# Side-chain changes in a minibinder against YvoA

The target was the HTH-type transcriptional repressor YvoA from Actinomycetes.

Target sequence: MHSDDVDYESPLPPYRQIADVIIGEIERGELSPNRPIPSEATMIQRWGGARTARRAVRYLRDHGYVYTIPQRGTYVADCSEADED

Starting binder sequence: SILRRLRRVMRRFLRDLRYYVPEYISTTVERTNVLERKGRYVIAVDFTLRTRNGTYELTAYVYESGDAIGIYVDIDEDDEIYPYIQEAIRRQ

All structures and binding outcomes here are predictions, with no experimental affinity measurements behind them.

## The first and second strands

Trial 1 combined L35Y and K38Y in the binder. L35, on the first strand, had rested against target W47, while loop residue K38 had no stable contact. The pair was expected to reduce affinity. Y35 hydrogen-bonded to the backbone of target I44 and G48, and Y38 reached target H2 and D5. However, the W47 contact disappeared, as did binder R37's salt bridge with target D5, so the larger rings may have displaced useful interactions.

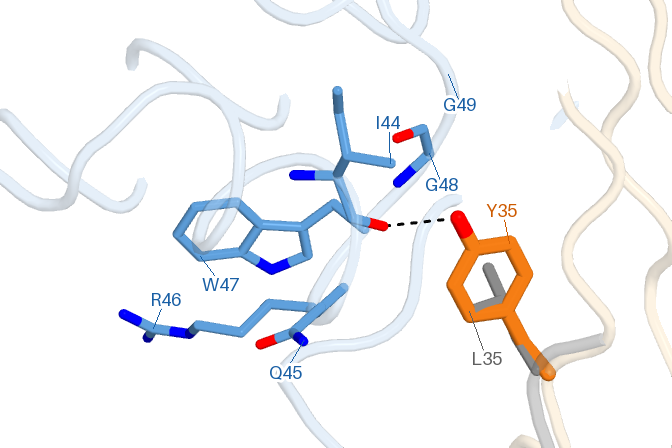
L35Y beside target I44 through G49, with the old side chain gray, the new one orange and target residues blue. Dashes in these pictures mark polar contacts in a single prediction; a bond that most other predictions lack is treated as absent in the text.

Trial 2 introduced D46L and E57W into the starting design. Binder D46 had lain against target G49 and A50, hydrogen-bonding to the A50 backbone, and binder E57 had bonded through its own backbone to target R51. The calculation strongly disfavored the pair and produced no reliable complex. Leucine cannot replace aspartate's hydrogen bond, and tryptophan adds bulk, but either could have been responsible.

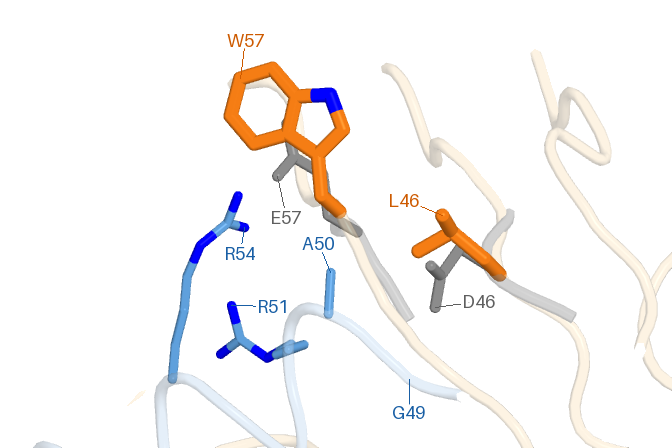
D46L and E57W with target G49, A50, R51 and R54.

## The central sheet and adjoining loop

Trial 3 made T59S on the third strand, where threonine had touched target G49 and hydrogen-bonded to the backbone of target R51. The mutation was expected to enhance affinity, and this design became the current lead. Serine kept those interactions and added a hydrogen bond to the target A50 backbone, although binder D76 lost its salt bridge with target R55. Removing the methyl group probably let the hydroxyl settle closer to the target's main chain.

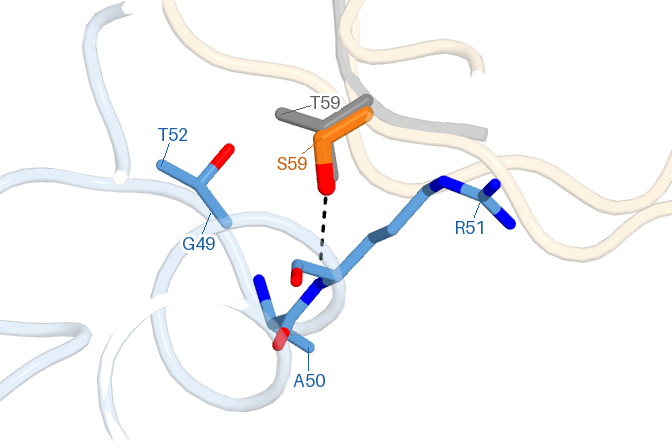
T59S beside target G49, A50, R51 and T52.

Trial 4 lengthened a binder loop residue with D79E; the aspartate had formed a salt bridge with target R51. Predicted affinity was essentially unchanged, and the mutation was not retained. Glutamate kept that bridge, and binder D76 paired again with target R55. Either acid apparently suited this flexible arginine.

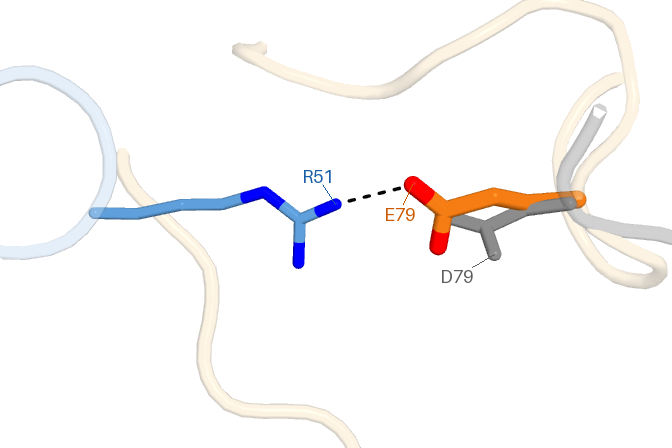
D79E with target R51.

Trial 5 tested Y72W on the fourth strand, where tyrosine had contacted target Y8 and P14. A large reduction in affinity was expected. Tryptophan kept only the P14 contact, and extra salt bridges from binder D74 and D76 to target arginines did not compensate. Its broad, rigid ring may have fitted this site poorly.

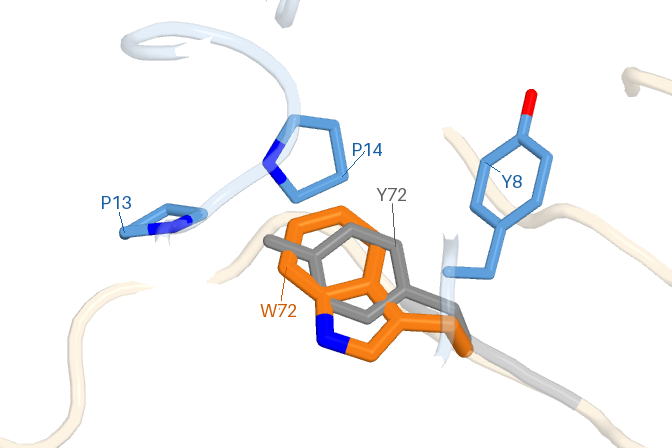
Y72W near target Y8, P13 and P14.

Trial 6 paired S59H with Y63F. Binder S59 had bonded to the backbone of target A50 and R51, and binder Y63 had packed against target Y8 and E9. This combination was heavily disfavored, and the calculation found no dependable binding mode. Histidine plausibly crowded the serine's site, although the loss of the Y63 hydroxyl was not tested separately.

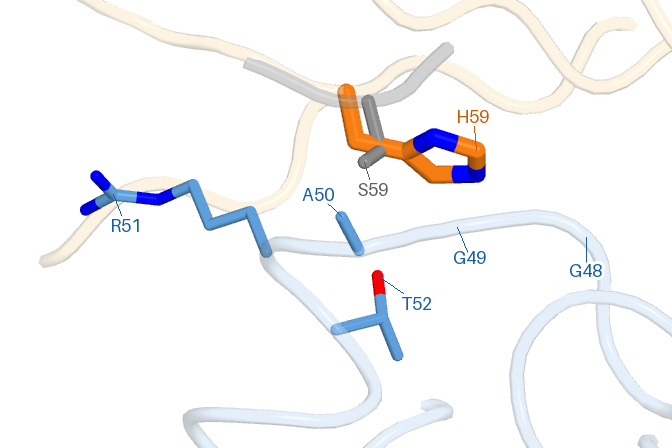
S59H beside target G48 through T52.

In trial 7, L35D and Y72W replaced the binder's contacts with target W47 and with target Y8 and P14, respectively. Affinity was expected to fall sharply relative to the current lead. The binder could not be placed with confidence. Y72W had already been costly alone, so any further penalty from putting a charge beside the target's tryptophan remained uncertain.

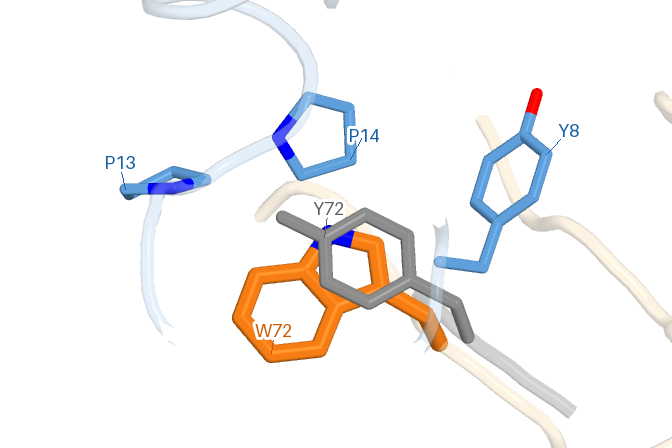
Y72W with target Y8, P13 and P14.

Trial 8 combined S59I, at the serine bonded to the target backbone, with I75Q, at a loop residue that had only grazed target R51 and R55. The calculation strongly disfavored the design, leaving its placement unresolved. Isoleucine is branched and lacks a hydroxyl, making S59I the likelier cause, though I75Q may have contributed.

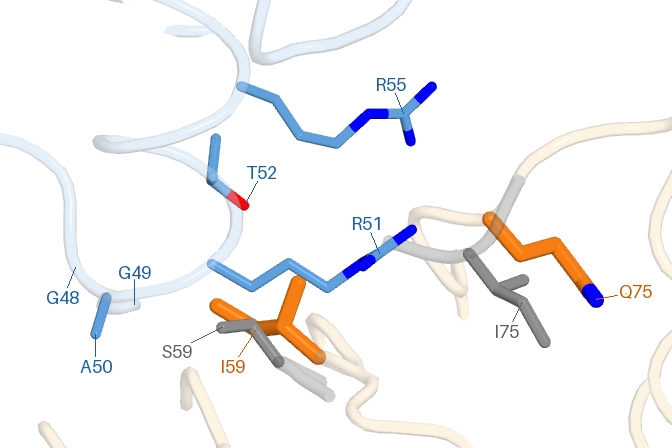
S59I and I75Q with target G48 through T52 and R55.

## Around target Y8 and W47

Trial 9 introduced V42E on the second strand, where valine had leaned on target Y8. The mutation was expected to reduce affinity. Glutamate still touched Y8 and also hydrogen-bonded to it. That bond probably did not repay the cost of drawing a charged group out of water into a nonpolar contact.

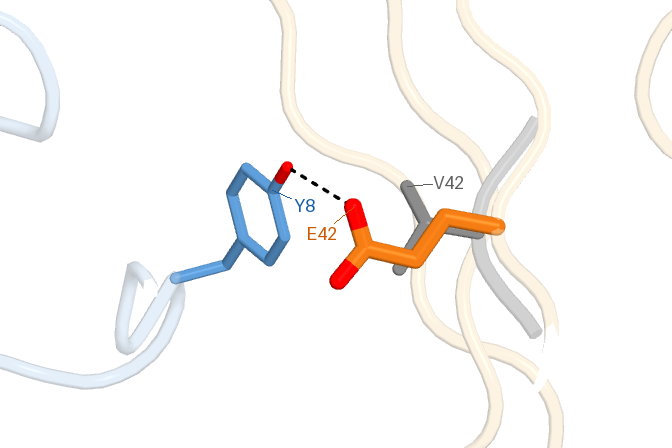
V42E beside target Y8.

Trial 10 made S59G and Y61W. Binder S59 had bonded to the backbone of target A50 and R51. Binder Y61 had packed against target Y8 and G48 and hydrogen-bonded to target T52 and the G49 backbone. The pair was markedly disfavored by the calculation. Glycine scarcely reached target R51, while tryptophan touched target Y8 and T52 without tyrosine's hydrogen bonds. Binder R31, D46 and E57 also lost contacts, suggesting that the missing serine hydroxyl, the larger ring or both had unseated the sheet.

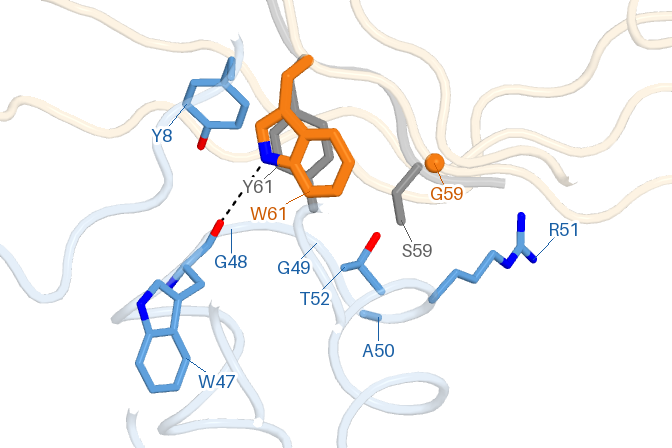
Y61W and S59G with target Y8 and W47 through T52.

Trial 11 combined R37Q with Y61F. Binder R37 had formed a salt bridge with target D5 and a hydrogen bond to the target R46 backbone, while binder Y61 had offered both its ring and its hydroxyl to the target. The calculation favored the pair, which joined T59S in the current lead.

Q37 gave up the salt bridge but bonded to the backbone of target V6 and R46 and touched target D5 and Y8. F61 packed against target Y8, G48, G49 and T52. Binder K38 also engaged target D5 and D7, whereas binder Y63 lost target E9 and binder Y72 lost target Y8. Glutamine may have tied the target's N-terminal loop more closely to the sheet, and phenylalanine may have spared the cost of burying a hydroxyl. Their contributions were not separated.

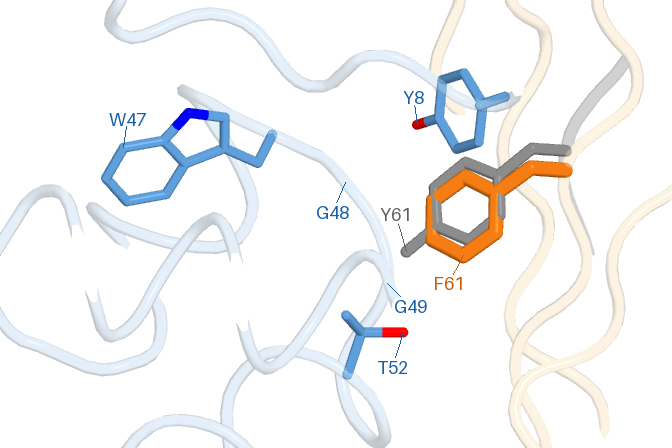
Y61F with target Y8, W47, G48, G49 and T52.

Trial 12 made L35I at the binder's contact with target W47. No appreciable change in affinity was expected, and the current lead stood. Isoleucine preserved the contact, consistent with its similar size and nonpolar character. Elsewhere, binder Y63 and Y72 regained their lost contacts while binder Q37 and K38 gave some up.

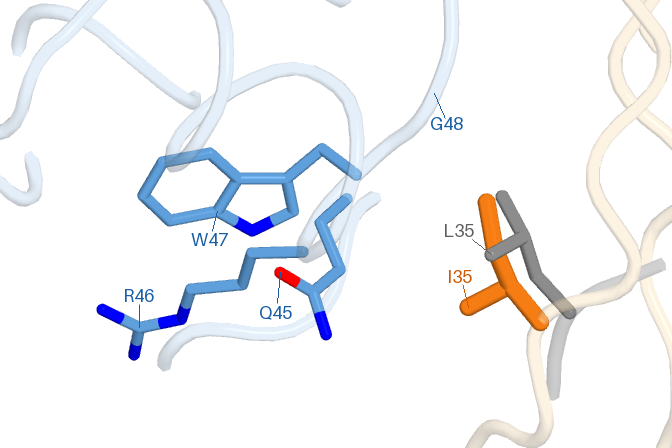
L35I beside target Q45, R46, W47 and G48.

Trial 13 coupled L35I, facing target W47, with Y84P, at a second-helix position that had no lasting target contact. The calculation neither favored nor disfavored the pair, and it was set aside. The contacts shifted as with L35I alone, and P84 stayed off the interface. Proline can disrupt helices, but no penalty was evident here.

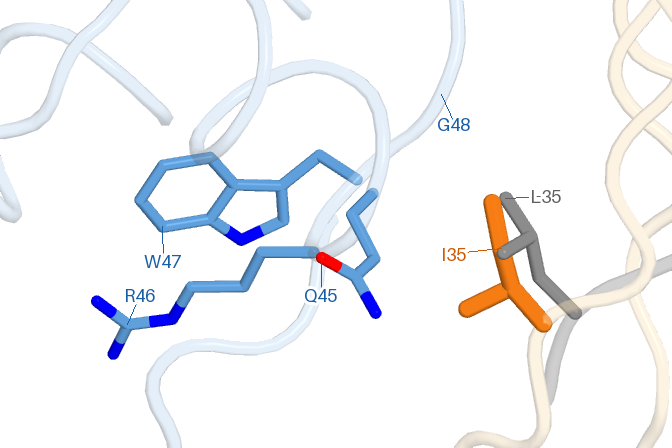
L35I with target Q45 through G48.

Trial 14 joined L35I to Y72R; in the current lead, these positions had touched target W47 and P14, respectively. Expected affinity stayed about level, so neither mutation was kept. R72 packed against target Y8 and P14 and hydrogen-bonded to the backbone of target Y8, S10 and L12. Binder D46 and F47 gained bonds to target R51, but binder R31, Q37 and K38 lost contacts. Arginine's flexibility may explain why it was accommodated where tryptophan was not.

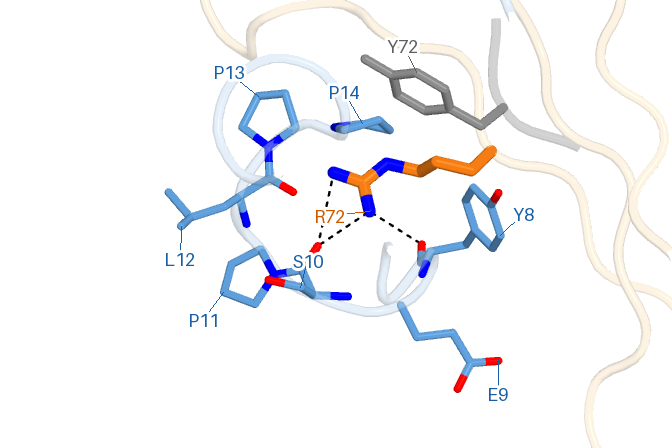
Y72R beside target Y8 through P14.

Trial 15 tested Y63L on the third strand, where tyrosine had lain against target Y8. The calculation disfavored it relative to the current lead. Leucine still reached Y8, and binder Y72 regained it, but binder F61 lost target T52. A flat aromatic ring may have supported this cluster better, although the contacts offered only a partial explanation.

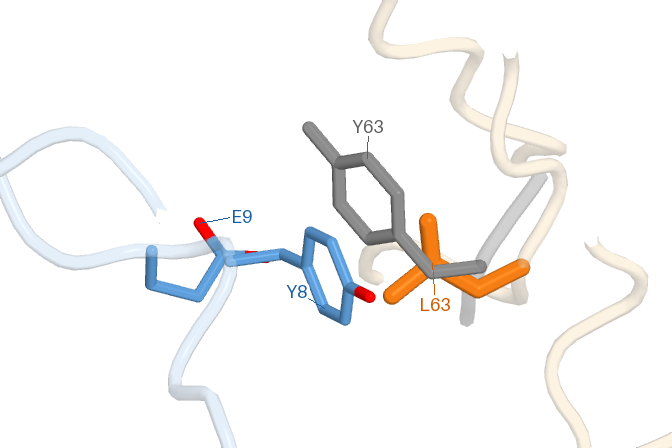
Y63L with target Y8 and E9.

Trial 16 combined E23G, in a binder loop with no persistent target contact, and L35I, opposite target W47. Affinity was expected to remain much the same, and the mutations were not adopted. G23 stayed clear of the target and I35 retained W47, so the design behaved much like L35I alone.

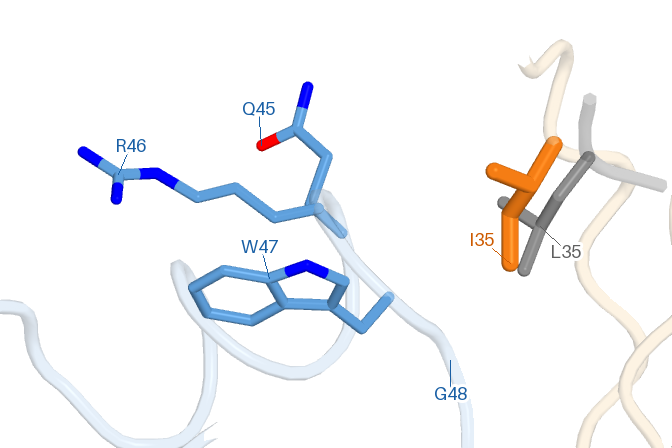
L35I near target Q45, R46, W47 and G48.

## What the predictions favored

The best design came from trial 11 and carried R37Q, T59S and Y61F. It had a confidently modelled interface and was expected to bind more tightly than the starting design.

Final binder sequence: SILRRLRRVMRRFLRDLRYYVPEYISTTVERTNVLEQKGRYVIAVDFTLRTRNGTYELSAFVYESGDAIGIYVDIDEDDEIYPYIQEAIRRQ

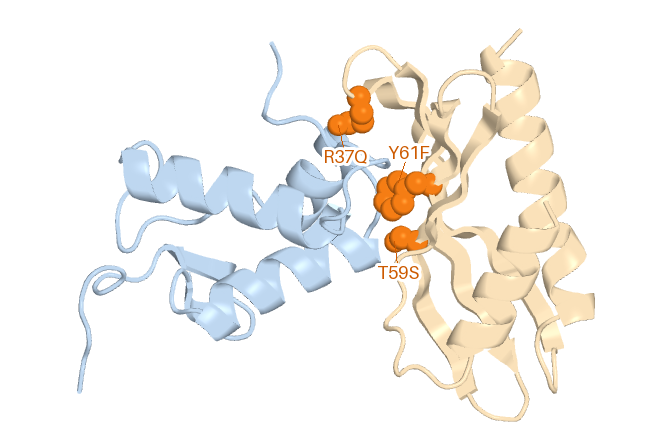
The whole final complex, with the target pale blue, the binder pale orange and side chains that differ from the start as orange spheres.

The predictions favored a close fit against target G48 through T52. Binder position 59 was best served by a small hydroxyl-bearing side chain, serine, bonding to the target backbone alongside binder D46. Phenylalanine at binder position 61 was favored together with glutamine at 37, which bridged the backbones of target V6 and R46.

Around target Y8, the calculation preferred nonpolar valine at binder position 42 and aromatic tyrosine at 63. Target W47 accepted leucine or isoleucine at binder position 35, and target P14 accepted tyrosine or, in combination with L35I, arginine at 72. Binder E57 and D74 supplied acidic partners for target R54 and R55, though extra salt bridges did not reliably improve predicted affinity.

The clearest mutations to avoid were Y72W, V42E and Y63L, each disfavored alone. Histidine, isoleucine or glycine at binder position 59, tryptophan at 57 or 61, leucine at 46, and tyrosine or aspartate at 35 appeared only in disfavored pairs, so their individual costs remained uncertain.